Client: The site on this target features a lysine on a helix, with a leucine and an alanine about a turn further along. The protein is a heavy-metal-associated domain-containing protein from a Chloroflexota bacterium, and the binder is a nanobody.

Target sequence: MDRIELPVGGVTCGGCAGRVSKALLAVPGVTTALVNDDRSQVTIEGAALERHVLVSAIQDAGYQVLAPTMIALGADDGASCCGGSSEGCC

Starting nanobody: EVQLLESGGGLVQPGGSLRLSCAASGRIESFNLLAWFRQAPGKERELVSEIDSYGRTDYADSVKGRFTISRDNSKNTLYLQMNSLKPEDTAVYYCNAIRASGNLYRAYWGQGTLVTVSS

Predicted structure:
Amino acid sequence: MDRIELPVGGVTCGGCAGRVSKALLAVPGVTTALVNDDRSQVTIEGAALERHVLVSAIQDAGYQVLAPTMIALGADDGASCCGGSSEGCC
Amino acid sequence: EVQLLESGGGLVQPGGSLRLSCAASGRIESFNLLAWFRQAPGKERELVSEIDSYGRTDYADSVKGRFTISRDNSKNTLYLQMNSLKPEDTAVYYCNAIRASGNLYRAYWGQGTLVTVSS
Repeated sequence: MDRIELPVGGVTCGGCAGRVSKALLAVPGVTTALVNDDRSQVTIEGAALERHVLVSAIQDAGYQVLAPTMIALGADDGASCCGGSSEGCC
Repeated sequence: EVQLLESGGGLVQPGGSLRLSCAASGRIESFNLLAWFRQAPGKERELVSEIDSYGRTDYADSVKGRFTISRDNSKNTLYLQMNSLKPEDTAVYYCNAIRASGNLYRAYWGQGTLVTVSS
């Protein structure tokens, strides 16, 4: 049994979580999909899972799959990005 | 835990009709979505029709007007009535059910039933 966690974007409501999950569950081999409480990540379980197939299914449903290192990269824009302001600029 | 078993497939001439059944081992009204998928040789599995817990239905454009999805909660059975069958409808047809508990979604699949439309 395989388990893949994908960070997602554009999942803004409960209906969006359902649509993402439905799209993933249509992929052969996928057994479960769980969208976390703040809708930033989906956990997929199943057999013979391939990440690129799952990514394509999410994108075809109209949502985004974020980079695997998004947490580290999203914090990178620190000191200079807003003309010297340090608050929330990066 | 939940098992789905399709039946009703077979060989039929173009223009003919078949009715597929999918018997569930559990209560069919417990599912948030029930569906039929099909997979022709060498092609990806595709959605044919779906019915939600409120009875709302949807169909692939290629089958709209010819196929009818329905369910009978008292018999725990999902149906697909297929009329005006064409050779391109030839495929293995799969029953699919989705159950949601909060944000956790689970899918169940049958083993499939073969439909062949050929003269």

Consultant: That is the target's Lys22, numbering each chain sequentially rather than by an antibody scheme. Everything I say about structures and binding comes from computed predictions, not measurements.

The nanobody's Glu50, in CDR2, forms a salt bridge with Lys22, while Leu33, in CDR1, lies against it. In CDR3, Ile98, Tyr105 and Ala107 meet the target's Leu25, and residues 103 to 107 run along a target strand, making backbone hydrogen bonds. Framework residues Phe37 and Trp109 cover the target's Ala26, and Arg45 rests on its Pro28.

Client: Evaluate the effect on affinity of asparagine 32 to aspartate with leucine 33 to phenylalanine.

Consultant: Predicted affinity increases. Position 32, in CDR1, has no lasting target contact in either form. Phe33 lies against the target's Lys22 as leucine does, and its ring may offer the lysine's long chain a broader surface. Neither mutation can be credited alone, but both carry forward in the current lead.

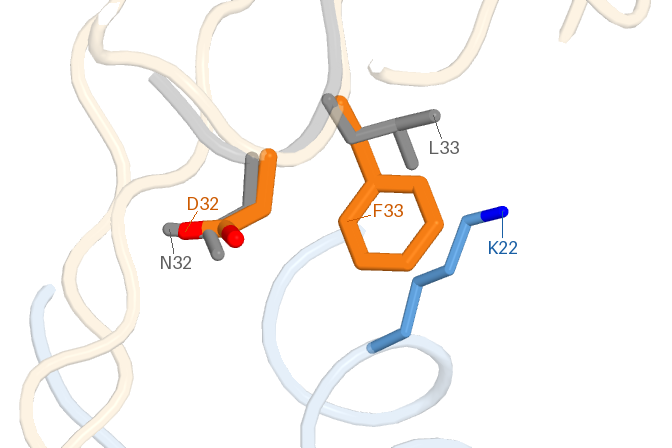
Asparagine 32 to aspartate and leucine 33 to phenylalanine near the target's Lys22, with old side chains gray, new ones orange and target residues blue. Each close-up shows one of several predicted models, with close polar atoms joined by dashes; a bond that most other predictions lack is treated as absent in the text.

Client: If you tried asparagine 103 to isoleucine with arginine 106 to leucine, what would you anticipate?

Consultant: A steep predicted decline, with no reliable pose. In the lead, Asn103 hydrogen-bonds to the backbone of the target's Val35, and Arg106 leans on its Thr32. Isoleucine's side chain cannot make that bond, which may matter, though the leucine could also be responsible.

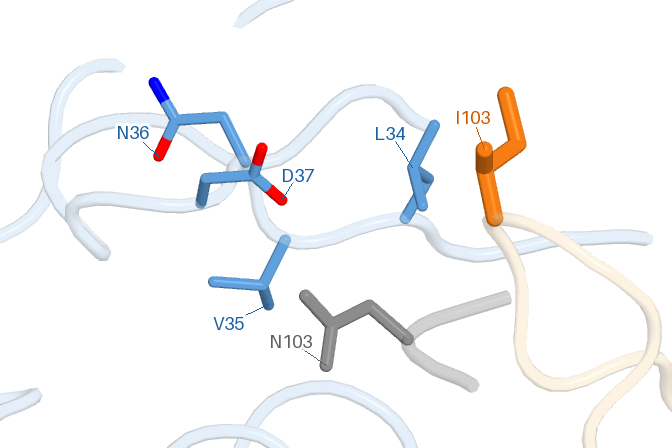
Asparagine 103 to isoleucine, overlaid on the lead's pose beside the target's Leu34, Val35, Asn36 and Asp37.

Client: What is the expected affinity change for phenylalanine 33 to arginine with isoleucine 98 to valine?

Consultant: A large expected decrease. Val98 still reaches the target's Leu25, but Arg33 only grazes its Lys22. Trading a ring for a positive charge beside a lysine is plausibly costly, although the smaller valine may contribute.

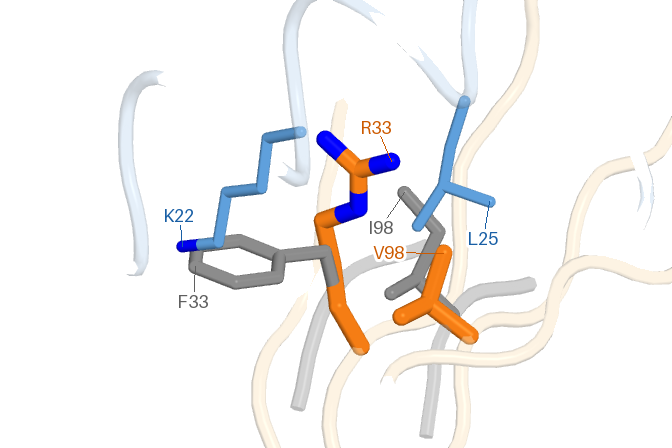
Phenylalanine 33 to arginine and isoleucine 98 to valine, with the target's Lys22 and Leu25.

Client: Evaluate leucine 104 to isoleucine.

Consultant: Modelled affinity decreases. Ile104 still sits against the target's Leu34, but the binder's Arg106 loses its contact with Thr32 on the same target strand. Branching closer to the backbone may shift this stretch of CDR3 even though hydrophobicity is preserved.

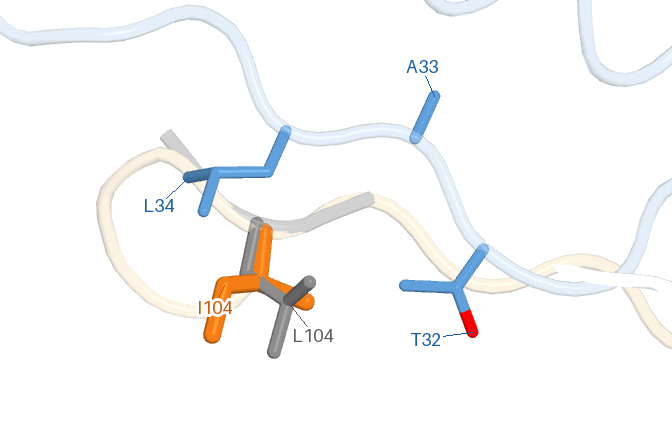
Leucine 104 to isoleucine, beside the target's Thr32, Ala33 and Leu34.

Client: What would you anticipate from isoleucine 98 to leucine?

Consultant: A severe predicted decline, and the model cannot place the binder with confidence. Ile98 rests on the target's Leu25, and leucine has the same atoms, differently branched. I infer that shape matters greatly here, though there is no dependable structure to show how.

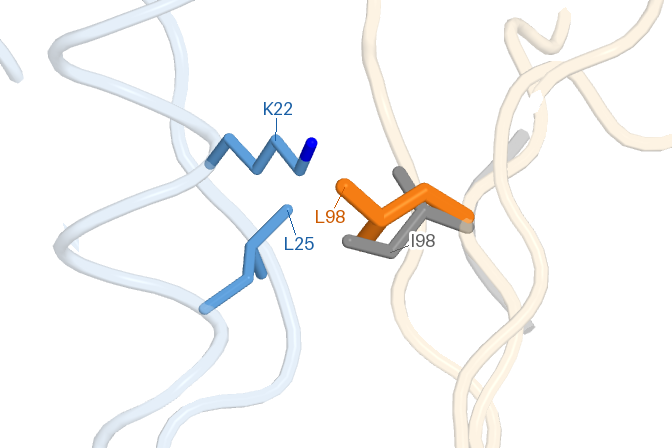
Isoleucine 98 to leucine, overlaid on the lead's pose near the target's Lys22 and Leu25.

Client: What change is expected for isoleucine 98 to phenylalanine?

Consultant: A large drop in computed affinity, again without a trustworthy pose. A rigid ring may not fit where isoleucine meets the target's Leu25. Together with the leucine mutant, this suggests that being hydrophobic is not enough at this position.

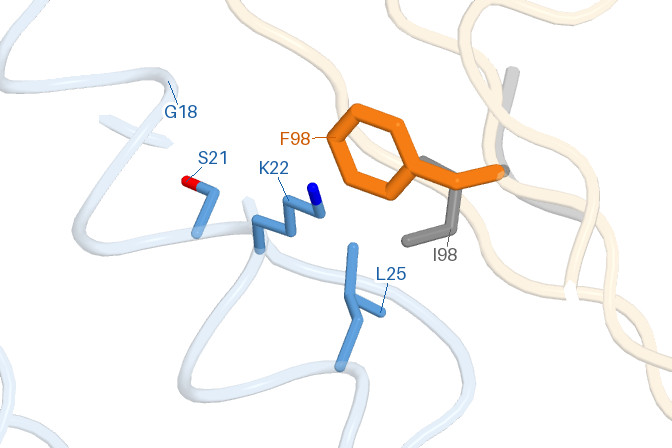
Isoleucine 98 to phenylalanine, with the target's Gly18, Ser21, Lys22 and Leu25.

Client: Assess tyrosine 105 to asparagine with alanine 107 to threonine.

Consultant: Predicted affinity falls sharply, and the pose becomes uncertain. In the lead, Tyr105 covers the target's Gly18, Ser21 and Leu25, and Ala107 also touches Leu25. Their backbones pair with the target's Ala33 and Thr31, respectively. Asparagine offers much less surface and threonine may crowd the alanine's place, so either could unsettle the link between helix and strand.

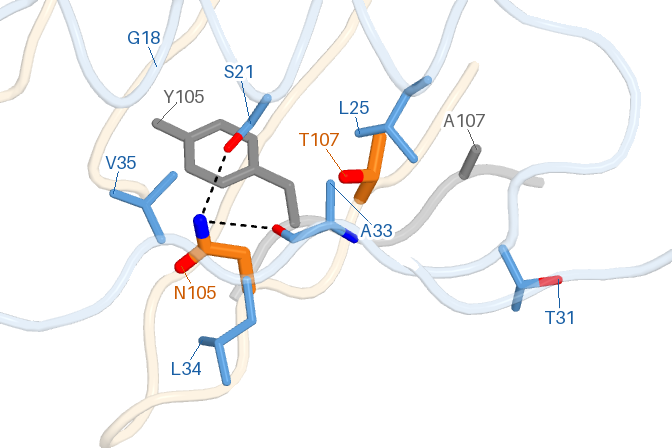
Tyrosine 105 to asparagine and alanine 107 to threonine, with the target's Gly18, Ser21, Leu25, Thr31 and Ala33 to Val35.

Client: Suppose you tried phenylalanine 33 to methionine with tyrosine 105 to serine?

Consultant: A predicted decline. Met33 scarcely reaches the target's Lys22. Ser105 keeps the backbone bond to the target's Ala33 but loses the ring's helix contacts. The binder's Asn103 gains packing and a backbone bond with the target's Val35, plus a hydrogen bond to its Asp37, apparently too little to offset losing both rings.

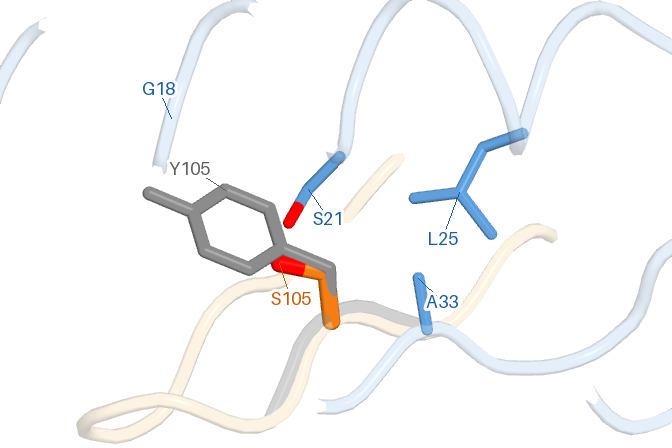
Tyrosine 105 to serine, with the target's Gly18, Ser21, Leu25 and Ala33.

Client: What is expected for isoleucine 98 to tryptophan with arginine 106 to lysine?

Consultant: A large decrease in modelled affinity, with no convincing placement. Tryptophan is far bulkier than the isoleucine on the target's Leu25, so a poor fit would agree with the other mutants there. Lysine keeps the charge of the arginine on the target's Thr32, but its own effect cannot be separated.

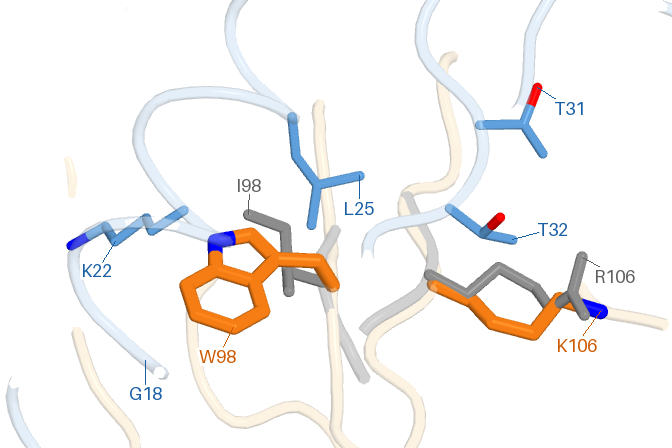
Isoleucine 98 to tryptophan and arginine 106 to lysine, overlaid on the lead's pose with the target's Gly18, Lys22, Leu25, Thr31 and Thr32.

Client: Evaluate glutamate 50 to glycine with leucine 104 to valine.

Consultant: Computed affinity decreases greatly, and no dependable pose emerges. Glycine cannot form the salt bridge to the target's Lys22. Valine is shorter than the leucine on the target's Leu34 and branches near the backbone, like the isoleucine tried there. Both could plausibly hurt.

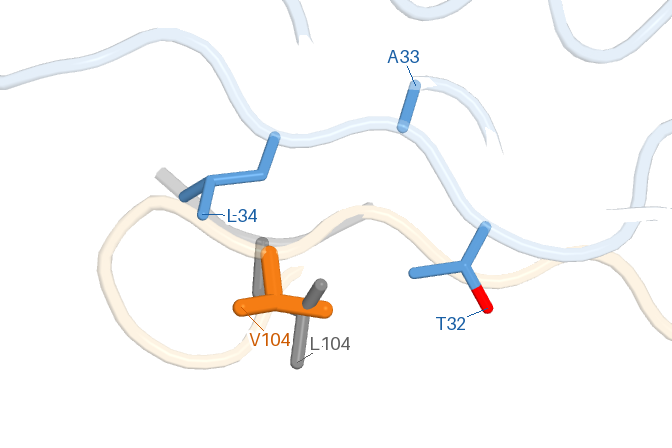
Leucine 104 to valine, beside the target's Thr32, Ala33 and Leu34.

Client: If you tried tyrosine 105 to tryptophan, what would you anticipate?

Consultant: A predicted improvement. Trp105 retains the contacts with the target's Gly18, Ser21 and Leu25 and the backbone bond to its Ala33, and now reaches Lys22 too. The binder's Asn103 also gains a hydrogen bond to the target's Asp37. Small glycine and serine residues likely leave room on the helix for the broader ring. This mutant becomes the current lead.

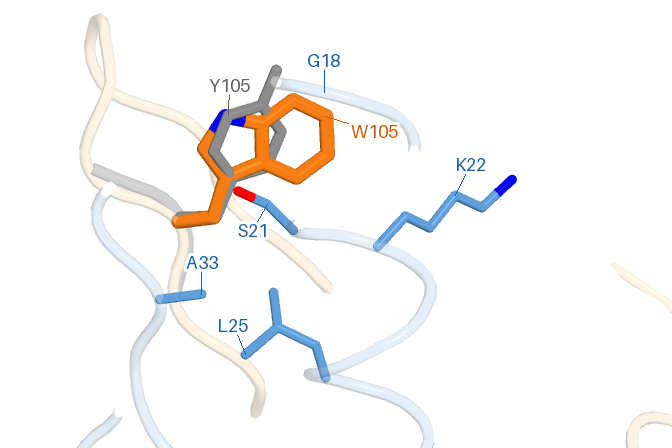
Tyrosine 105 to tryptophan, with the target's Gly18, Ser21, Lys22, Leu25 and Ala33.

Client: What is the expected change for asparagine 103 to valine with arginine 106 to asparagine?

Consultant: A large predicted decrease, leaving the pose in doubt. Valine lacks the amide with which Asn103 can bond to the target's Val35 and Asp37, while asparagine lacks the reach of the arginine on the target's Thr32. As in the earlier pairing at these positions, either loss could be responsible.

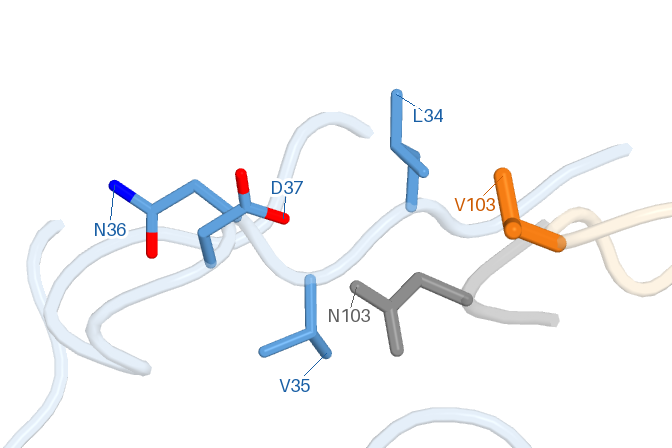
Asparagine 103 to valine, overlaid on the lead's pose beside the target's Leu34, Val35, Asn36 and Asp37.

Client: Assess phenylalanine 33 to glycine with leucine 104 to aspartate.

Consultant: Predicted affinity drops steeply. Gly33 has no lasting hold on the target, and Asp104 merely brushes the target's Thr32, Ala33 and Leu34. Two hydrophobic contacts go at once, and a carboxylate is probably a poor partner for a leucine.

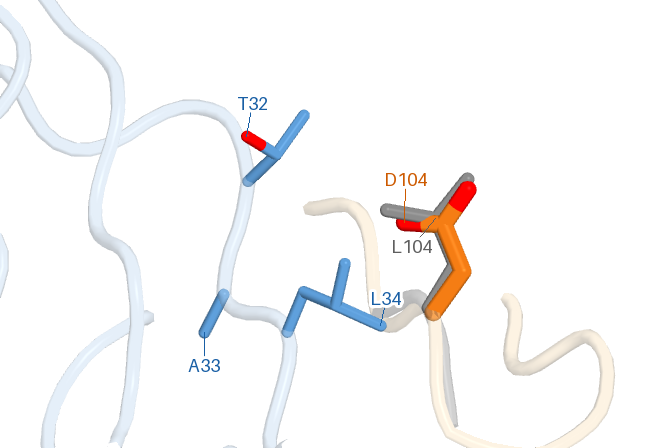
Leucine 104 to aspartate, beside the target's Thr32, Ala33 and Leu34.

Client: What would you anticipate from serine 30 to isoleucine with serine 101 to arginine?

Consultant: An improvement in modelled binding. Neither position, in CDR1 and CDR3 respectively, steadily touches the target before or after, and the binder's Asn103 actually loses its bond to the target's Asp37. The contacts do not explain this gain. Both mutations join the current lead.

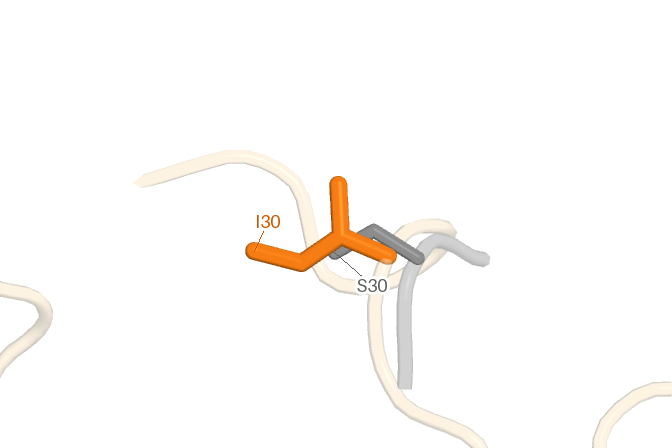
Serine 30 to isoleucine, with no target residue near enough to be drawn.

Client: What is expected for phenylalanine 33 to isoleucine with glutamate 50 to lysine?

Consultant: A large expected decrease. Ile33 still touches the target's Lys22, but the salt bridge disappears and Lys50 finds no steady partner. The binder's Trp109 also loses contact with the target's Ala26. Reversing the charge facing a lysine is a likely cause, though this mutant does not isolate it.

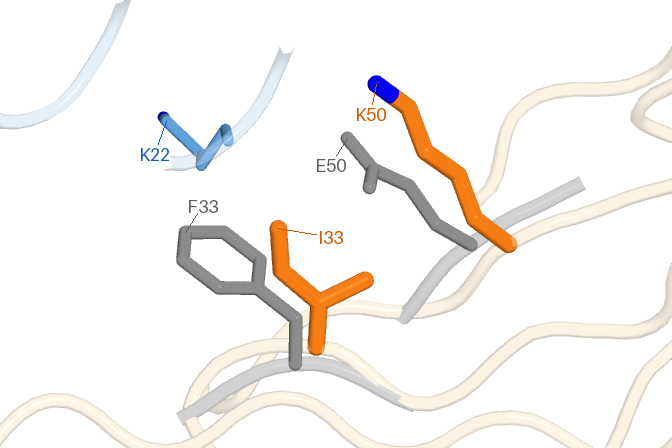
Phenylalanine 33 to isoleucine and glutamate 50 to lysine, with the target's Lys22.

Client: Evaluate phenylalanine 33 to glutamate with arginine 99 to serine.

Consultant: Predicted affinity decreases greatly. Glu33 forms a new salt bridge with the target's Lys22, and position 99, in CDR3, has no steady target contact either way. With the binder's Glu50 already pairing with that lysine, a second acid may be worth less than the ring. Arg99 could also matter indirectly.

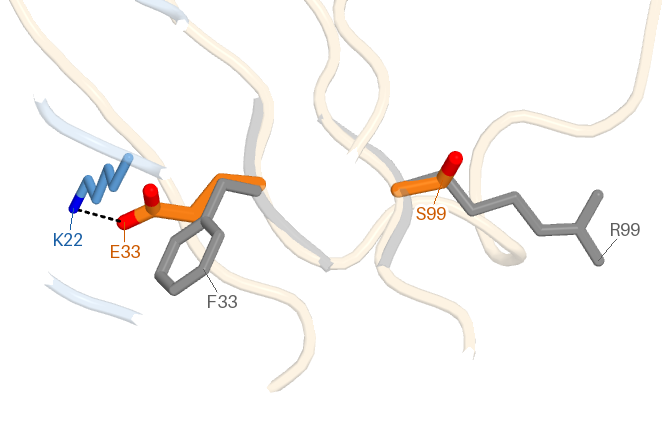
Phenylalanine 33 to glutamate and arginine 99 to serine, with the target's Lys22.

Client: If you tried phenylalanine 33 to methionine with tryptophan 105 to serine, what would you anticipate?

Consultant: A steep predicted decline. Met33 hardly meets the target's Lys22, and Ser105 gives up the helix contacts, keeping only the backbone bond to the target's Ala33. The binder's Asn103 again gains contacts with the target's Val35 and Asp37. The drop exceeds that of the earlier methionine and serine mutant, perhaps because this lead has more to lose.

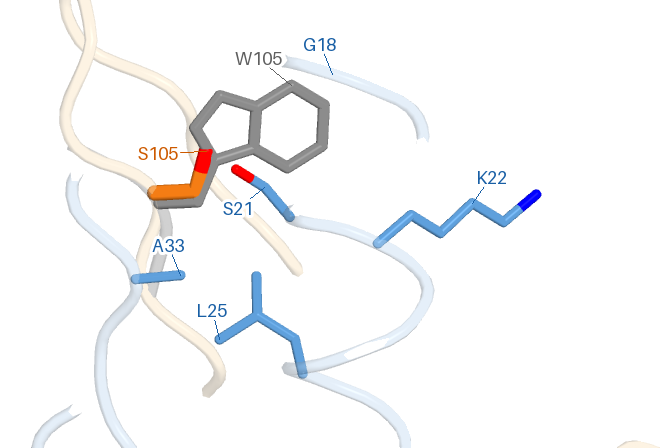
Tryptophan 105 to serine, with the target's Gly18, Ser21, Lys22, Leu25 and Ala33.

Client: Which design is best overall?

Consultant: The current lead, carrying serine 30 to isoleucine, asparagine 32 to aspartate, leucine 33 to phenylalanine, serine 101 to arginine and tyrosine 105 to tryptophan. It is predicted to bind far better than the starting nanobody, with a confidently modelled interface.

Final nanobody: EVQLLESGGGLVQPGGSLRLSCAASGRIEIFDFLAWFRQAPGKERELVSEIDSYGRTDYADSVKGRFTISRDNSKNTLYLQMNSLKPEDTAVYYCNAIRARGNLWRAYWGQGTLVTVSS

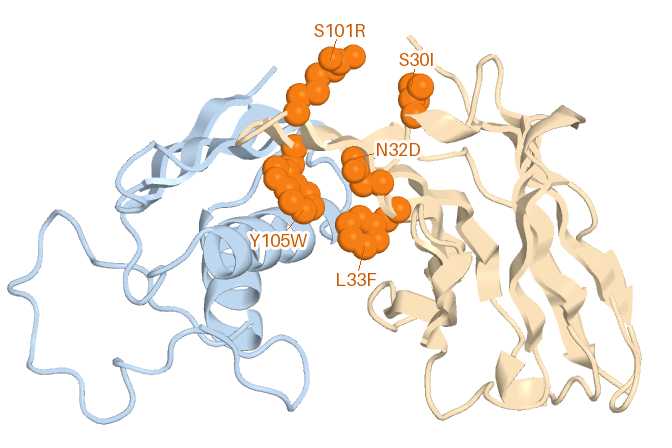
The whole final complex, with the target pale blue, the binder pale orange and side chains that differ from the start as orange spheres.

Client: So what does this target want from a binder?

Consultant: The predictions favor a broad aromatic at binder position 105, where tryptophan covers the target helix from Gly18 to Leu25. Around the target's Lys22, they favor a binder ring at 33 and an acid at 50, though neither is tested alone. Shape appears decisive in the binder's hydrophobic contacts: isoleucine at 98 against the target's Leu25, and leucine at 104 against its Leu34.

They also favor keeping the binder's Asn103, Arg106 and Ala107 along the target strand, on evidence from paired mutations only. The framework contacts are never directly mutated, and the gain with the binder's Ile30 and Arg101 remains unexplained.

The predictions argue against positive charges facing the target's Lys22, small polar residues at binder position 105, aromatics at 98, and even seemingly conservative swaps between leucine and isoleucine at 98 or 104.